# Reshaping a nanobody against an ANR family regulator

The nanobody covers a mostly helical surface of an ANR family transcriptional regulator from Budvicia aquatica, together with a loop near its N terminus. Nonpolar patches lie there among glutamines and charged side chains. All structures and binding outcomes here are computed rather than measured.

Target sequence: MMSQRVLTWSGSNYSELARVAAEKERAHDWVEAITQWEQAAYMAKFPENRAWATARAEACRHRCAQTRRGLT

Starting nanobody: QVQLQESGGGLVQAGGSLRLSCAASGTSVSKNLVGWYRQAPGKEREFVATIFTAGSTNYADSVKGRFTISRDNAKNTVYLQMNSLKPEDTAVYYCAVTEFSVLYSGRYYVYWGQGTQVTVSS

Folding the sequences together gives this model.
């Protein structure tokens, strides 16, 4: 996807996206938290941030699955 | 079926304004990443502006202060207000929606509109 590679490098979007994702996660809004963490990972410039956001999205997926089974 | 229809392009004098629209169907502009890109003849497609699901925005340096991205969730439409247009803004403008998977890590899809021509004369 060529146009995505010329993206929004003029400013930091990761910190704001991660903050919003974390808020959704703390609120147990699992579906929204997942998509916000995936968006943060997509926009991350540094590998450490991408890995963190990916791990948080996966944690939210796990919690979402537990909720659907009634285990939380 | 995701479909994006851009409109609002045209010929305008330098210093003028245009508002582009991207009407979406089969996807939600409020729940996905939506952006505007442009491609001038002989050049690579470049980023113009994006609006994130939480409402924050980002712009290419070349358009900051002149262009504004916004959305109308009720009409499922994203706009690009372009003010103080310059000849170098001449390009085909494309809308793009990126949908992120809830189920699978790292999976996403990008959908593109057909583009709308903007021509700024001196």

Numbering runs sequentially along each chain, and residues belong to the nanobody unless marked as the target's. The starting sequence is the first working design, and a variant replaces the working design only by ranking higher.

## Round 1

Serine in place of Phe52, threonine in place of Asn58, histidine in place of Ser105 and asparagine in place of Tyr108 are together predicted to impair binding severely. Beforehand, CDR2's Phe52 rests on target Asn13, Leu17 and Met43, Asn58 hydrogen-bonds to target Asn13, and CDR3's Tyr108 meets target Tyr42. The variant cannot be placed reliably, perhaps because two packing rings are gone.

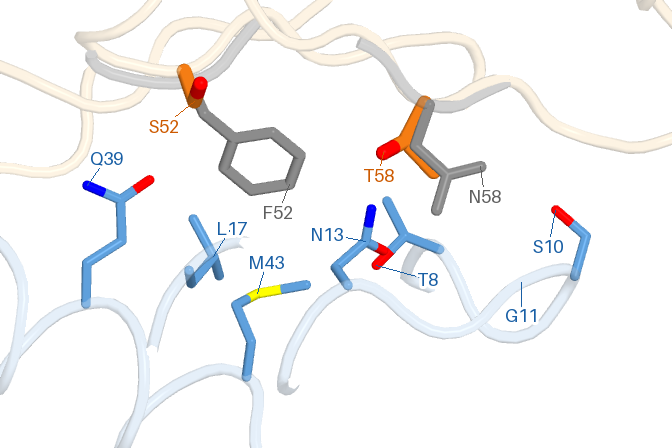
Ser52 and Thr58 overlaid on the earlier pose near target Asn13, Leu17 and Met43, with old side chains gray, new ones orange and target residues blue. The close-ups each come from a single predicted structure, whose polar contacts are dashed; the text counts only contacts that most of the models share.

## Round 2

With leucine in place of Thr53 and phenylalanine in place of Ser56, both in CDR2, computed binding goes up. Position 53 trades side-chain hydrogen bonds to target Gln36 and Gln39 for packing against both and target Thr35, plus a backbone bond to that Gln39. Ser56 only grazed target Glu16, whereas Phe56 covers it and target Val20. Burying more surface probably helps, and both substitutions are kept.

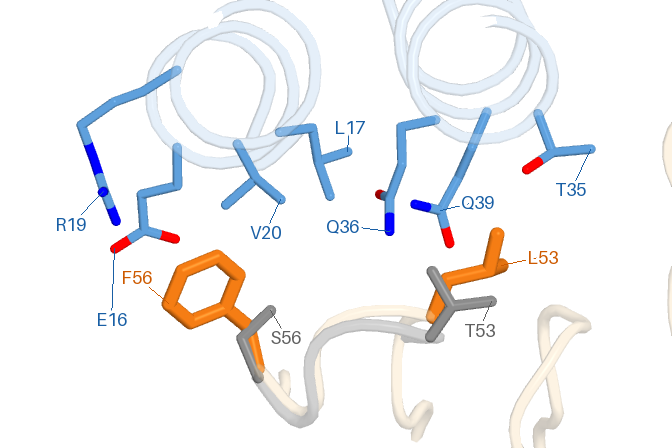
Leu53 and Phe56 with target Glu16, Val20, Thr35, Gln36 and Gln39.

## Round 3

A variant with threonine in place of Leu53 and aspartate in place of Ser101 ranks lower. Thr53 recovers its hydrogen bonds but gives up packing on target Thr35 and Gln36. In CDR3, position 101 retains its backbone bond to target Arg61. Either substitution could be responsible.

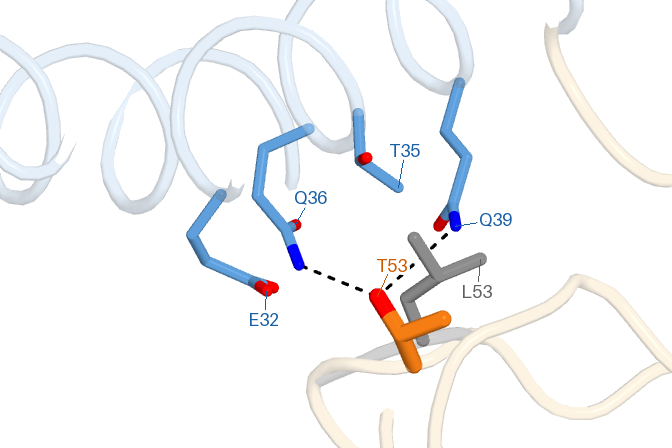
Threonine in place of Leu53, beside target Thr35, Gln36 and Gln39.

## Round 4

Threonine in place of Leu53, now with arginine in place of Tyr109, is expected to hurt. Neither residue at CDR3 position 109 makes lasting contact. Reduced packing may be the cost: position 53 covers less surface, and Phe52 loses touch with target Gln39.

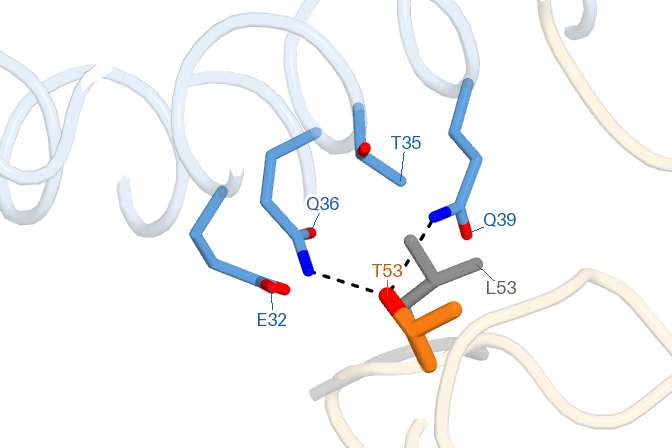
Threonine in place of Leu53, with target Glu32, Thr35, Gln36 and Gln39.

## Round 5

For tyrosine in place of Phe56 and asparagine in place of Phe100, the predicted effect is strongly negative. No dependable pose emerges. CDR3's Phe100 had lain against target Glu38, Gln39 and Tyr42, which a small amide is unlikely to span, though the new hydroxyl at 56 may also matter.

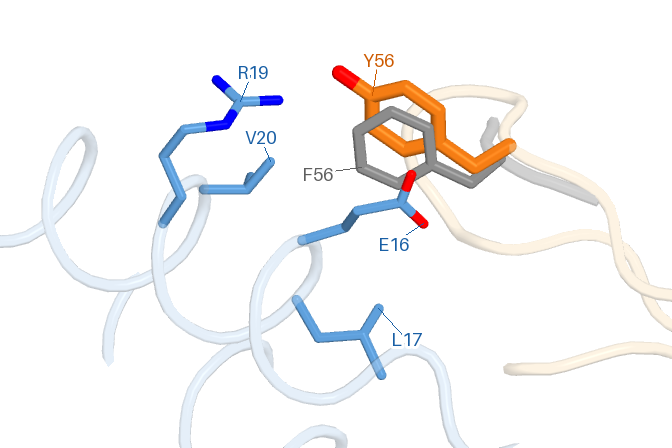
Tyr56 superimposed on the earlier pose, near target Glu16 and Val20.

## Round 6

Methionine in place of Thr50 is predicted to improve binding. Threonine makes no consistent contact from this CDR2 position, while methionine reaches target Trp9 and Met43. Its longer, flexible, nonpolar chain appears to fill a hydrophobic gap. Met50 joins the working design.

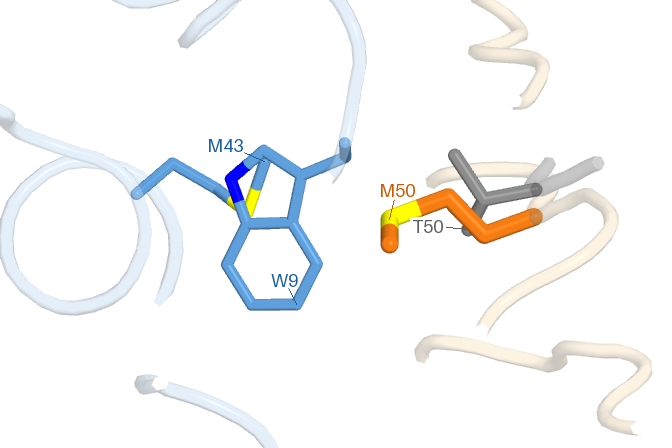
Methionine in place of Thr50, with target Trp9 and Met43.

## Round 7

Lysine in place of Leu53, tyrosine in place of Phe56, aspartate in place of Leu103 and serine in place of Gly106 send computed binding sharply down. The substitutions touch both CDR2 packing and the CDR3 backbone that bonds to target Glu38. Without a trustworthy pose, the cause stays open.

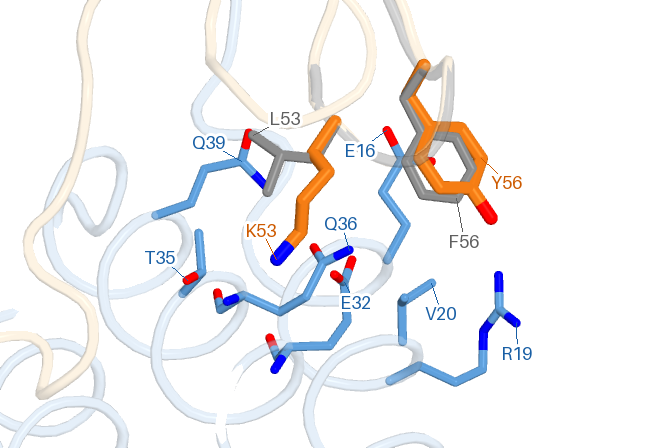
Lys53 and Tyr56 laid onto the earlier pose, near target Glu16, Val20, Gln36 and Gln39.

## Round 8

The predicted effect of aspartate in place of Ser101 and threonine in place of Ser105 is negative. Asp101 keeps the backbone bond to target Arg61 without forming a salt bridge. Thr105 hydrogen-bonds to target Glu58 and Arg61, which serine only brushed. These contacts do not explain the decline.

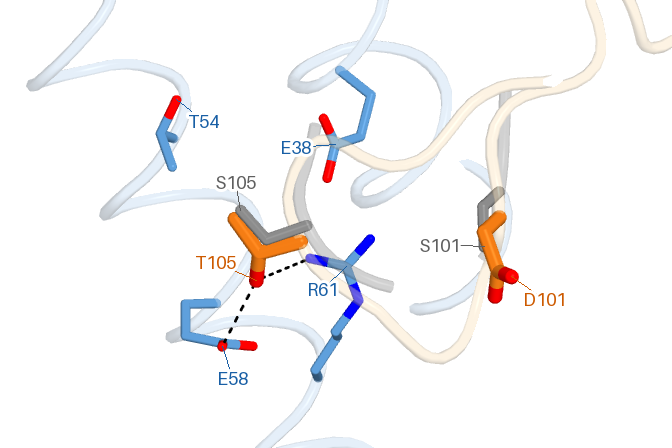
Asp101 and Thr105 with target Glu38, Thr54, Glu58 and Arg61.

## Round 9

Methionine in place of Leu103 and proline in place of Gly106 are expected to hurt. Met103 gains a backbone bond to target Arg61, and Arg107 a salt bridge to target Glu38. However, position 106 loses its backbone bond to that glutamate. Proline has no amide hydrogen to donate and stiffens the loop, which may outweigh the gains.

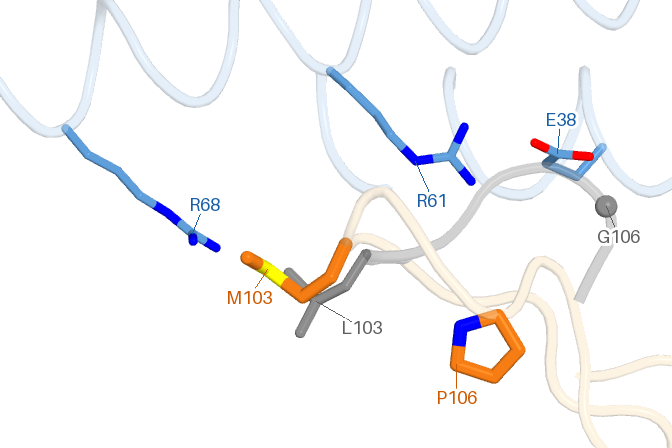
Met103 and Pro106 with target Glu38, Arg61 and Arg68.

## Round 10

Arginine in place of Phe52 ranks far lower. The ring had nestled among target Asn13, Leu17, Gln39 and Met43, and the variant has no credible pose. This partly hydrophobic site probably cannot accommodate a charge in exchange for the ring.

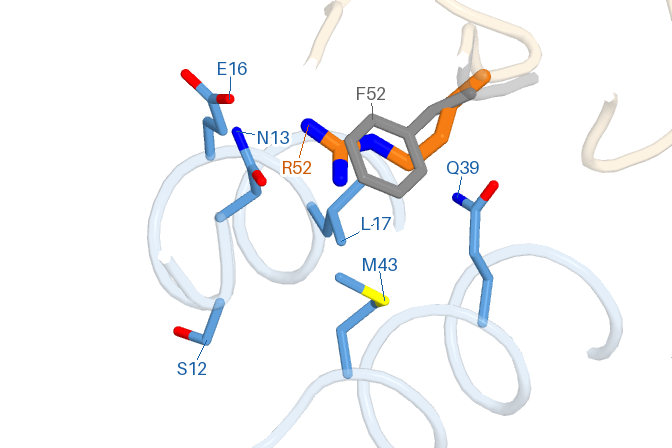
Arg52 overlaid on the earlier pose, among target Asn13, Leu17, Gln39 and Met43.

## Round 11

With asparagine in place of Ser101, computed binding goes down. The backbone bond to target Arg61 survives. Elsewhere, Leu53 and Leu103 gain contacts while Phe52 parts from target Gln39, leaving no clear explanation. Serine's small size may suit the loop, consistent with both aspartate variants.

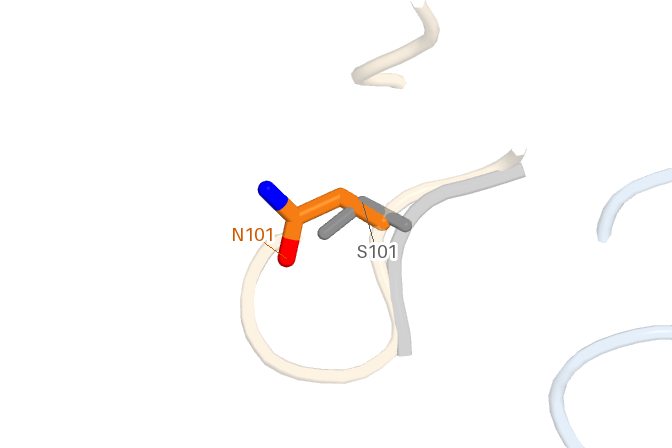
Asparagine in place of Ser101, with no target residue near enough to draw.

## Round 12

Threonine in place of Ser105 and arginine in place of Tyr108 are predicted to impair binding. Thr105 packs against target Glu58 and hydrogen-bonds to it, and Arg108 preserves the contact with target Tyr42. Phe52 again loses target Gln39, a possible contributor, but neither substitution can be singled out.

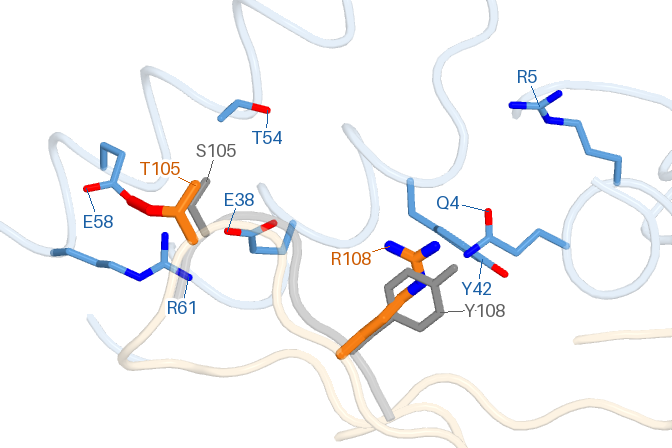
Thr105 and Arg108 with target Tyr42, Glu58 and Arg61.

## Round 13

Threonine in place of Leu53, isoleucine in place of Val102, and arginine in place of both Gly106 and Tyr108 together rank higher. Ile102 keeps the backbone bond to target Arg61 and adds hydrophobic packing on target Val31 and Ile34. Arg106 keeps the backbone bond to target Glu38 and leans on target Thr54, despite the like charge of target Arg50 nearby. Thr53 regains its glutamine hydrogen bonds, and Arg108 rests on target Tyr42.

Since Thr53 and Arg108 both appeared in lower-ranking variants, Ile102 is a plausible contributor, though it is not tested alone. All four are carried forward.

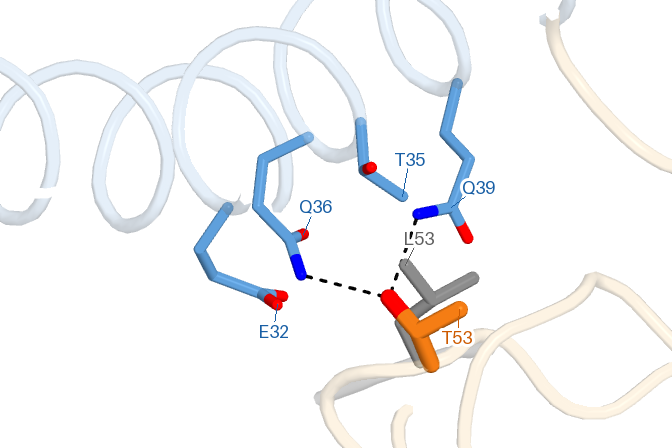
Threonine in place of Leu53, near target Glu32, Thr35, Gln36 and Gln39.

## Round 14

Isoleucine in place of Thr53, phenylalanine in place of Ala54, and threonine in place of both Phe56 and Ile102 are expected to hurt badly. The modelled pose is unreliable. Likely costs include losing the hydroxyl that bonds to the target glutamines, crowding at 54, and less nonpolar cover for target Val20, Val31 and Ile34.

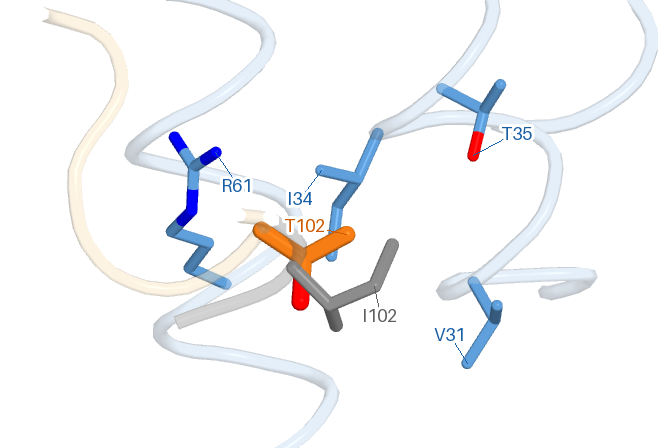
Thr102 superimposed on the earlier pose, near target Val31, Ile34 and Arg61.

## Round 15

Asparagine in place of Arg106 leaves computed binding about unchanged. Asn106 merely skims target Glu38 and Thr54, giving up the backbone bond and packing. Relief from repulsion by target Arg50 may offset that loss. The working design keeps Arg106.

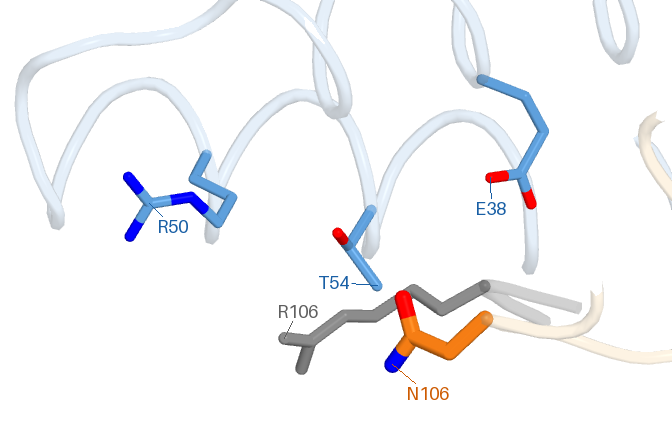
Asparagine in place of Arg106, with target Glu38, Arg50 and Thr54.

## Round 16

Tyrosine in place of Thr53 and aspartate in place of Asn58 have a strongly negative predicted effect. Asn58 had touched target Trp9 and hydrogen-bonded to target Asn13 and the backbone of target Ser10. Aspartate's side chain cannot donate such bonds, and tyrosine may crowd the target glutamines, but no reliable pose is available to check either idea.

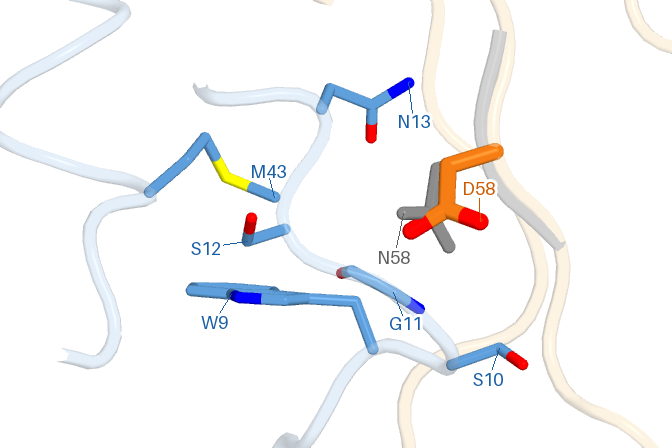
Asp58 laid onto the earlier pose, near target Trp9, Ser10 and Asn13.

## Round 17

With glutamine in place of Phe56 and tyrosine in place of Ile102, the variant ranks far lower. Gln56 holds target Glu16 but loses target Val20. Tyr102 holds target Val31 but loses target Ile34 and the backbone bond to target Arg61. Both nonpolar patches seem less well matched, and a new contact between Trp112 and target Met2 does not compensate.

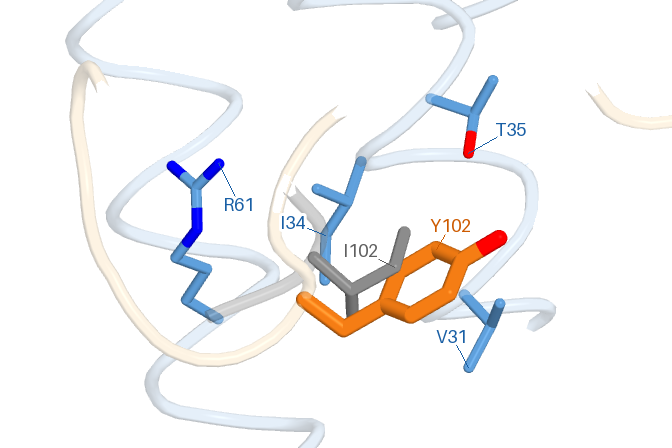
Tyrosine in place of Ile102, with target Val31, Ile34 and Arg61.

## What this target wants from a binder

The best design comes from round 13 and ranks far above the start. It carries Met50, Phe56, Ile102, Arg106 and Arg108, with position 53 back at threonine.

Final nanobody: QVQLQESGGGLVQAGGSLRLSCAASGTSVSKNLVGWYRQAPGKEREFVAMIFTAGFTNYADSVKGRFTISRDNAKNTVYLQMNSLKPEDTAVYYCAVTEFSILYSRRRYVYWGQGTQVTVSS

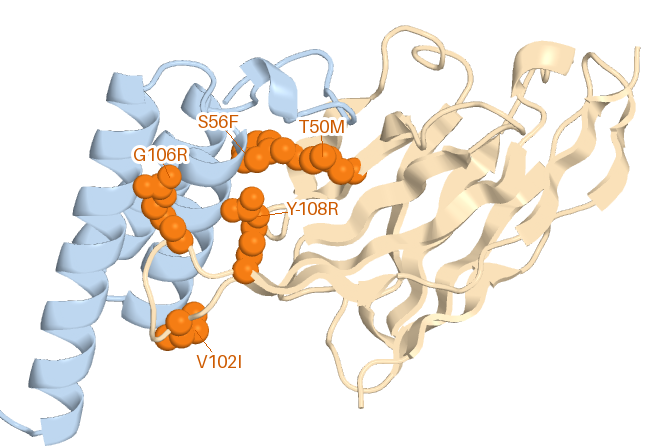
The final complex, with the target pale blue, the nanobody pale orange and side chains that differ from the start as orange spheres.

In CDR2, the predictions favor nonpolar side chains that reach the target's hydrophobic patches. Single substitutions support Met50 against target Trp9 and Met43, and Phe52 against target Leu17 and Met43. Combined substitutions suggest phenylalanine at 56 over target Val20 and asparagine at 58 beside the target's loop. Position 53 accepts leucine or threonine, depending on the accompanying substitutions.

In CDR3, the favored pattern places Phe100 on target Tyr42 and a branched aliphatic residue at 102 on target Val31 and Ile34, although neither is tested in isolation. The backbones of Ser101, Ile102 and Tyr104 bond to target Arg61. Position 106 tolerates arginine or asparagine, and either tyrosine or arginine at 108 can meet target Tyr42.

The predictions argue against arginine at 52 and asparagine at 101 and, less directly, against aspartate at 101, threonine at 105, proline at 106 and polar replacements at 56, 100 and 102. Extra hydrogen bonds alone do not reliably raise computed binding, whereas every higher-ranking variant adds nonpolar packing.